# Shaping a minibinder for ribosomal protein uS15

Target, the bacterial small ribosomal subunit protein uS15: MSKVNDPSLNKLLKHDKDTGSSEAQIISMTGRINQLNEHFKHHKHDQASRRGLIKIVGKRRRLLKYLKSNDSDKYEQVIKSLDIRG

Starting binder, 66 residues long: SAEELLDEFDAVLQSAEDSTPEEIIAKASSLIDKMKKELEENGPLAEISFNLKVLINFKESVEADQ

Predicted complex (target, then binder):
């Protein structure tokens, strides 16, 4: 089931926002997760950010599974792009 | 398998609200070991490497709250 990444919906989202595709959302979420990871190295007591991390990691995982199932080439490109930062 | 470890990672994090810190730390520690072993035996898999880094920091954050 690919209803979230339906081409018609993607086209509408891209017109409304510069980055409406699943890969753009994954890249944005990964950047925020990386920021939280660096934050936690120095601020291990920030419980509010920890709850935010739980939510965004879950959302990112669901989008990654969706992308892998619907466009494995793009999934690999996204994963490769994220791994370079790592 | 890598997909099973990625699903387990999500489950550990989602269960954090319903688990004691000790339970979370035990689950996270076990999964960290499994993910490290997966990377050594089957080579780099970017999602595993990334989630391992996240899981280590998450565990340390939970430990600090105790």
């Amino acid at each position: 089931m690919s209803k979230v990444n339906d081409p018609s919906l993607n086209k509408l989202l891209k017109h409304d926002k510069d980055t409406g595709s699943s890969e753009a959302q994954i890249i944005s979420m990964t950047g925020r997760i990386n920021q939280l990871n660096e934050h936690f190295k120095h601020h291990k007591h920030d419980q509010a950010s920890r709850r935010g991390l739980i939510k965004i990691v879950g959302k990112r995982r669901r989008l990654l599974k969706y992308l892998k199932s619907n466009d494995s080439d793009k999934y690999e490109q996204v994963i490769k792009s994220l791994d370079i930062r790592g | 398998s890598a997909e099973e470890l990625l699903d387990e990672f999500d489950a550990v994090l989602q269960s954090a609200e319903d688990s004691t810190p000790e339970e979370i730390i035990a689950k996270a520690s076990s999964l960290i070991d499994k993910m490290k072993k997966e990377l050594e035996e089957n080579g780099p898999l970017a999602e595993i490497s990334f989630n391992l880094k996240v899981l280590i920091n998450f565990k340390e954050s939970v430990e600090a709250d105790q």

The site is mostly helical. Nonpolar target residues such as I33, F40, L53, I54 and V57 lie among basic ones, including K44, R50, R60 and R61, and the binder faces them with helices 1 and 3. All structures and outcomes here are computed rather than measured, so every verdict on binding is a prediction.

Each mutant is made from, and compared with, the current lead, meaning the best design so far.

## Facing the target's arginines

What does L6->Y + S61->Q do, changing both helices at once?

Result: The mutant is expected to be a stronger binder and becomes the current lead. In helix 1, Y6 keeps leucine's contact with target R61, reaches L64 and hydrogen-bonds to R60. In helix 3, Q61 gives up serine's bond to the target's K44 backbone but rests against F40 and R50, still hydrogen-bonding to R50. Binder E47 also switches its salt bridge from target R61 to R60. This mutant alone cannot separate the two substitutions.

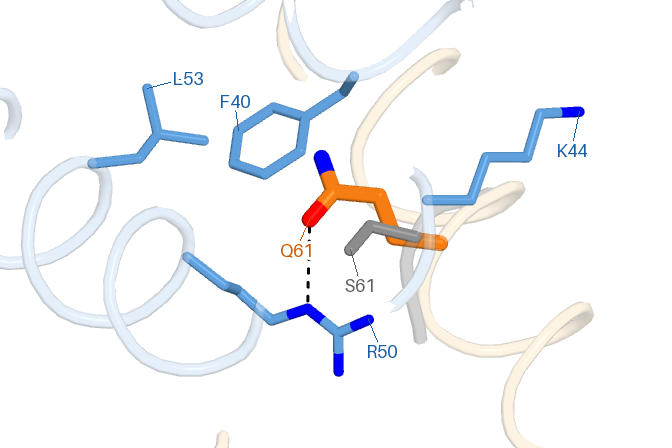
S61->Q with target F40, K44, R50 and L53, showing the old side chain in gray, the new in orange and target residues in blue. These views use one predicted model apiece and draw its polar contacts as dashes; the description keeps to bonds found in a majority of the models.

How does D7->E, a longer acid in helix 1, fare?

Result: It scores about level with the current lead, and D7 stays. The salt bridge to target R61 fades to a glancing contact, which suggests that this pairing is not essential.

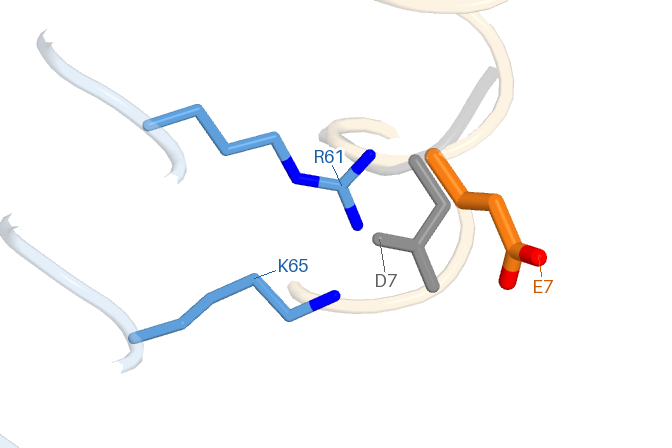
D7->E beside target R61 and K65.

What follows from E47->W in helix 3?

Result: The substitution is expected to reduce affinity and is dropped. Glutamate pairs with target R60 and touches I79, whereas tryptophan lies against L64, L82 and D83, with a backbone hydrogen bond to D83. The added contacts apparently do not repay the lost charge pair.

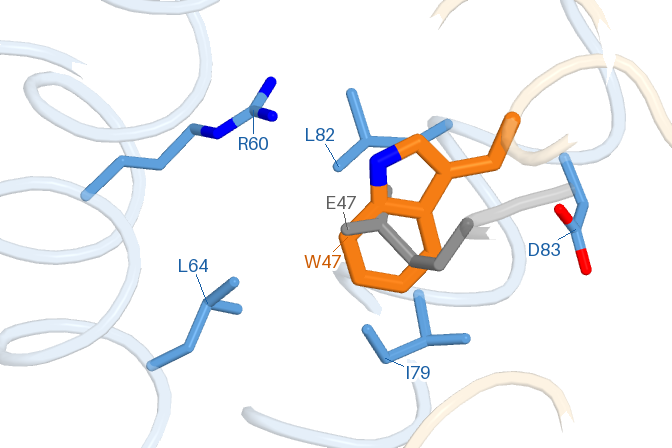
E47->W among target R60, L64, I79, L82 and D83.

Does D65->T, at the end of helix 3, matter?

Result: Predicted binding is essentially unchanged, so D65 remains. Aspartate hydrogen-bonds to target H45 and Q47 and forms a salt bridge with R50, while threonine only grazes K44, H45 and R50. Polar links near a chain end may contribute little because water competes for them.

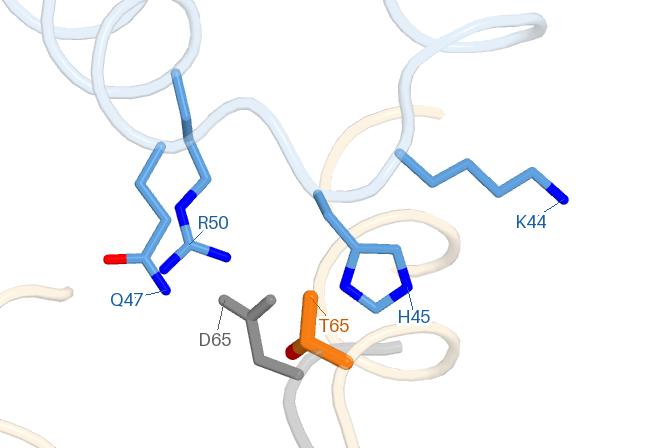
D65->T near target K44, H45, Q47 and R50.

What happens with Y6->R?

Result: This mutant is expected to be a far weaker binder, and Y6 is kept. Tyrosine's contacts with target R60, R61 and L64 vanish, leaving arginine just brushing I79. A positive side chain is probably repelled by the two target arginines.

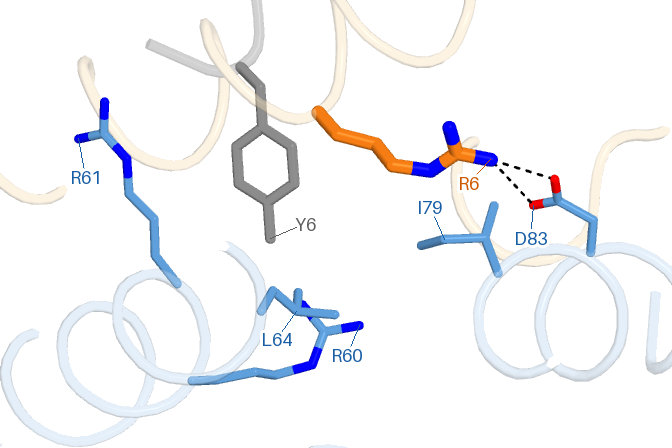
Y6->R with target R60, R61, L64, I79 and D83.

And Q61->D, which places an acid near target R50?

Result: It is predicted to destabilize the complex severely and is discarded. Aspartate holds no lasting contact where glutamine engages target F40 and R50. The binder shifts, and its Y6 loses the hydrogen bond to target R60. Opposite charge alone seems insufficient when the side chain does not fit.

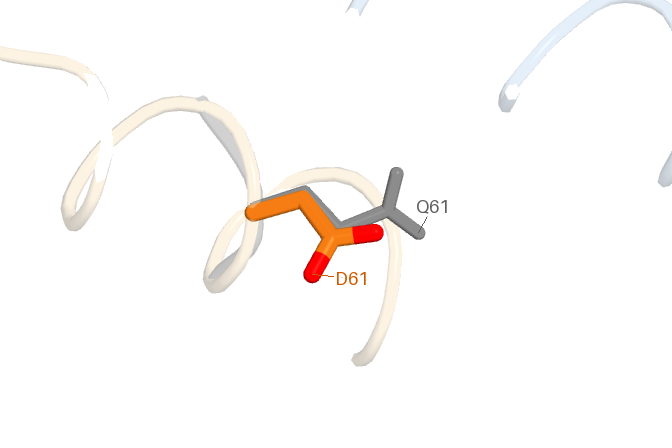
Q61->D, with the old binder laid onto the new pose and no target residue close enough to draw.

What does the reversal Y6->L show?

Result: It scores on a par with the current lead, which keeps Y6. Leucine retains only the contact with target R61, while binder E47 returns from target R60 to R61 and L64. Since this mutant differs from the start only by S61->Q, glutamine likely accounts for most of the earlier gain.

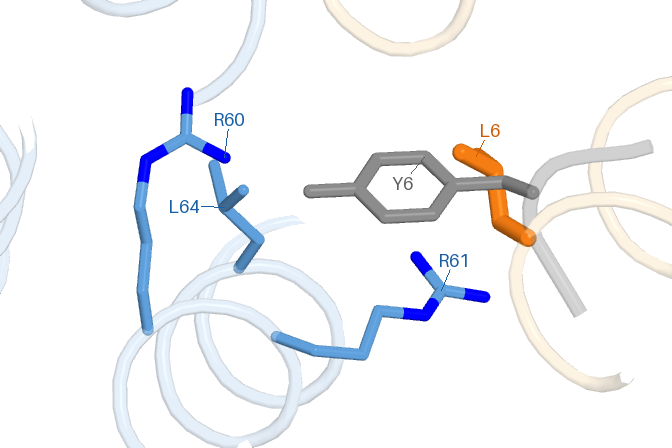
Y6->L against target R60, R61 and L64.

## The nonpolar center and its rim

What is the effect of A46->P, early in helix 3?

Result: Proline is predicted to stabilize the complex and joins the current lead. Both residues touch target D83, so the contacts do not explain the gain. Proline often suits the first turn of a helix and may steady the backbone here.

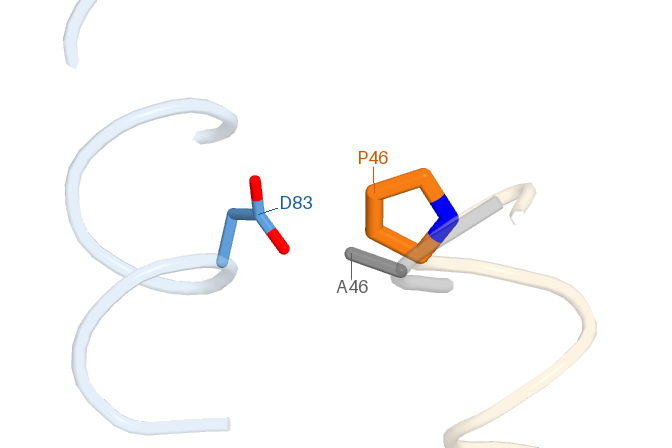
A46->P next to target D83.

How does helix 1 respond to L13->V?

Result: The mutant scores far below the current lead and is set aside. Leucine sits against target V57, but with valine the binder cannot be placed reliably, so its contacts are unknown. Valine's shorter reach and lower helix propensity are possible causes.

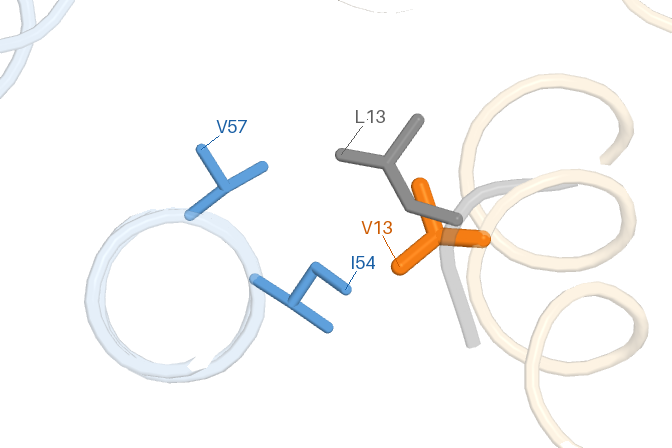
L13->V laid onto the earlier design's pose, with target I54 and V57.

What about N57->Q, a longer amide in the binder's helix 3?

Result: It is expected to reduce affinity sharply, so N57 stays. Both amides touch target N37, but only asparagine hydrogen-bonds to its backbone. Binder Q61 also loses its backbone bond to target R50. The extra carbon plausibly moves the amide out of bonding position.

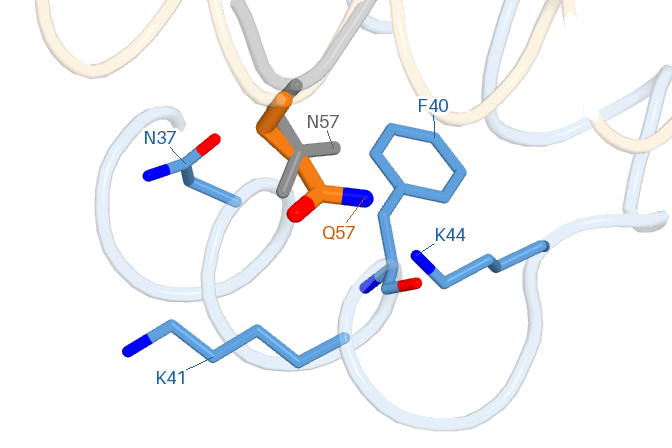
N57->Q with target N37, F40, K41 and K44.

Where does L13->M leave the design?

Result: Methionine is expected to enhance affinity, and this mutant becomes the current lead. It preserves leucine's contact with target V57 and also reaches L53. A long, flexible side chain seems to suit this nonpolar patch, consistent with the poor showing of the shorter valine.

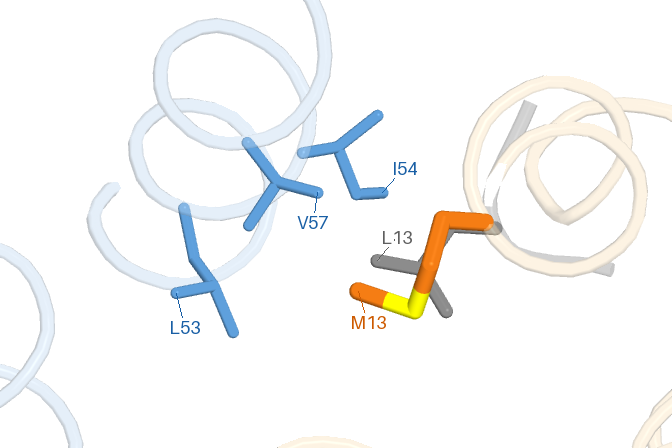
L13->M facing target L53, I54 and V57.

## Along helix 3 and across to helix 1

What if Q61->S restores the starting residue?

Result: A weaker binder is expected, and Q61 is retained. Serine keeps the hydrogen bonds to target R50 and regains the one to the K44 backbone, but it loses F40. Glutamine's advantage may therefore lie in reaching that aromatic ring.

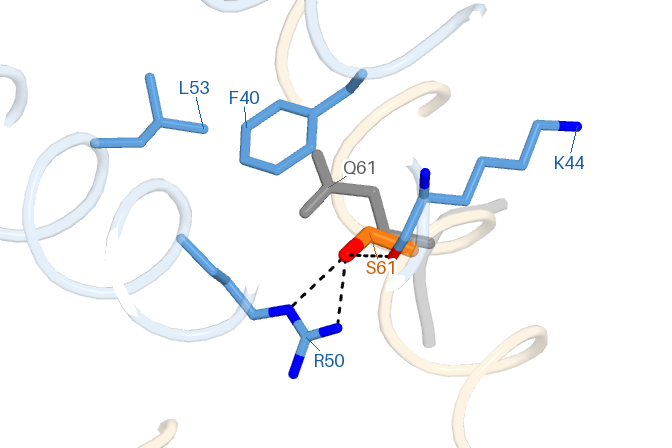
Q61->S with target F40, K44, R50 and L53.

Does the neighboring V62->A make a difference?

Result: The prediction hardly moves, and V62 stays. Valine only skims target R50, and alanine makes no persistent contact, so there appears to be little to lose.

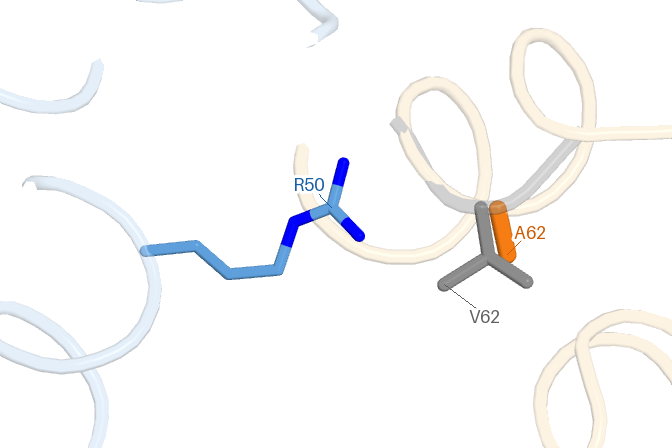
V62->A near target R50.

What comes of F50->N, which swaps a binder ring for an amide?

Result: It is predicted to destabilize the complex and is not adopted. Phenylalanine lies across target T30, I33 and R60, whereas asparagine hydrogen-bonds to N34 and R60. Those bonds probably cannot replace the burial of nonpolar surface.

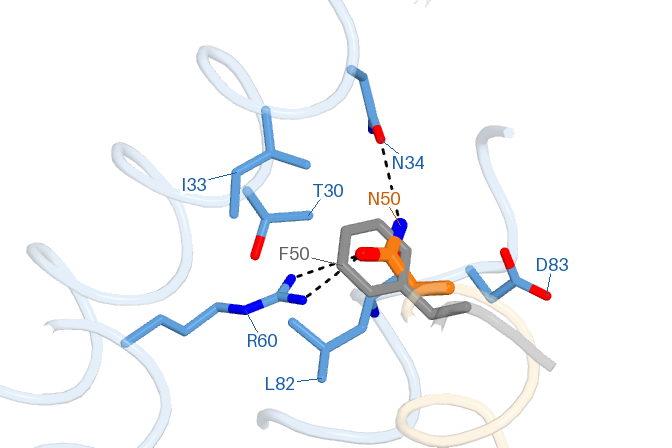
F50->N among target T30, I33, N34, R60, L82 and D83.

How does E47->I compare?

Result: It scores far below the current lead, so E47 remains. Isoleucine contacts target I79 and L82 and forms a backbone-to-backbone hydrogen bond with I79, but the R60 salt bridge disappears. As with tryptophan, nonpolar contact seems a poor trade for the acid.

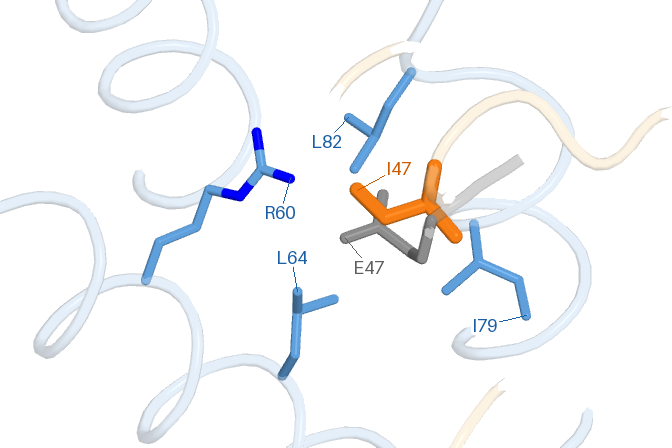
E47->I with target R60, L64, I79 and L82.

What do Y6->M + Q14->I do together in helix 1?

Result: The pair is expected to reduce affinity greatly, and neither is kept. M6 touches target R61 but lacks tyrosine's links to R60 and L64. I14 loses glutamine's hydrogen bond to the target's I54 backbone and finds no stable partner. Binder M13 also parts from target V57, and binder N57 loses its bond to target N37. Neither substitution is tested alone, so the blame cannot be assigned.

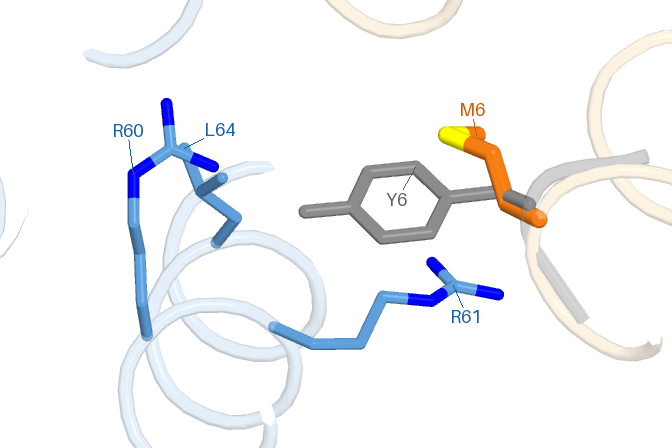
Y6->M beside target R60, R61 and L64.

## The whole interface

The best design carries L6->Y + L13->M + A46->P + S61->Q. It is expected to be a far stronger binder than the start, and its interface is modeled with confidence.

Final sequence: SAEELYDEFDAVMQSAEDSTPEEIIAKASSLIDKMKKELEENGPLPEISFNLKVLINFKEQVEADQ

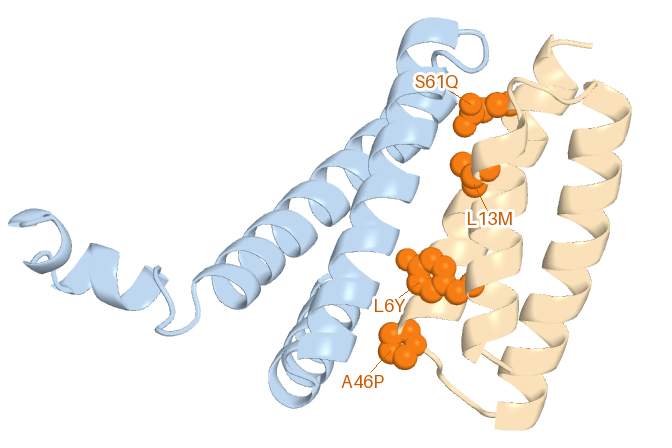
The final complex, with the target pale blue, the binder pale orange and side chains that differ from the start as orange spheres.

The predictions favor a binder that covers the nonpolar center and places well-fitted polar groups around it. That means a long hydrophobic side chain at position 13 for target L53 and V57, and an aromatic ring at 50 for target T30 and I33. Around these, they favor glutamate at 47 to pair with target R60 or R61, asparagine at 57 for the target's N37 backbone, glutamine at 61 for target F40 and R50, and proline at 46. Tyrosine and leucine serve about equally at 6, while binder positions 7, 62 and 65 tolerate the substitutions tried.

In the binder, the predictions argue against arginine at 6, valine at 13, hydrophobic replacements at 47, a small polar residue at 50, a longer amide at 57, aspartate or serine at 61, and methionine at 6 combined with isoleucine at 14.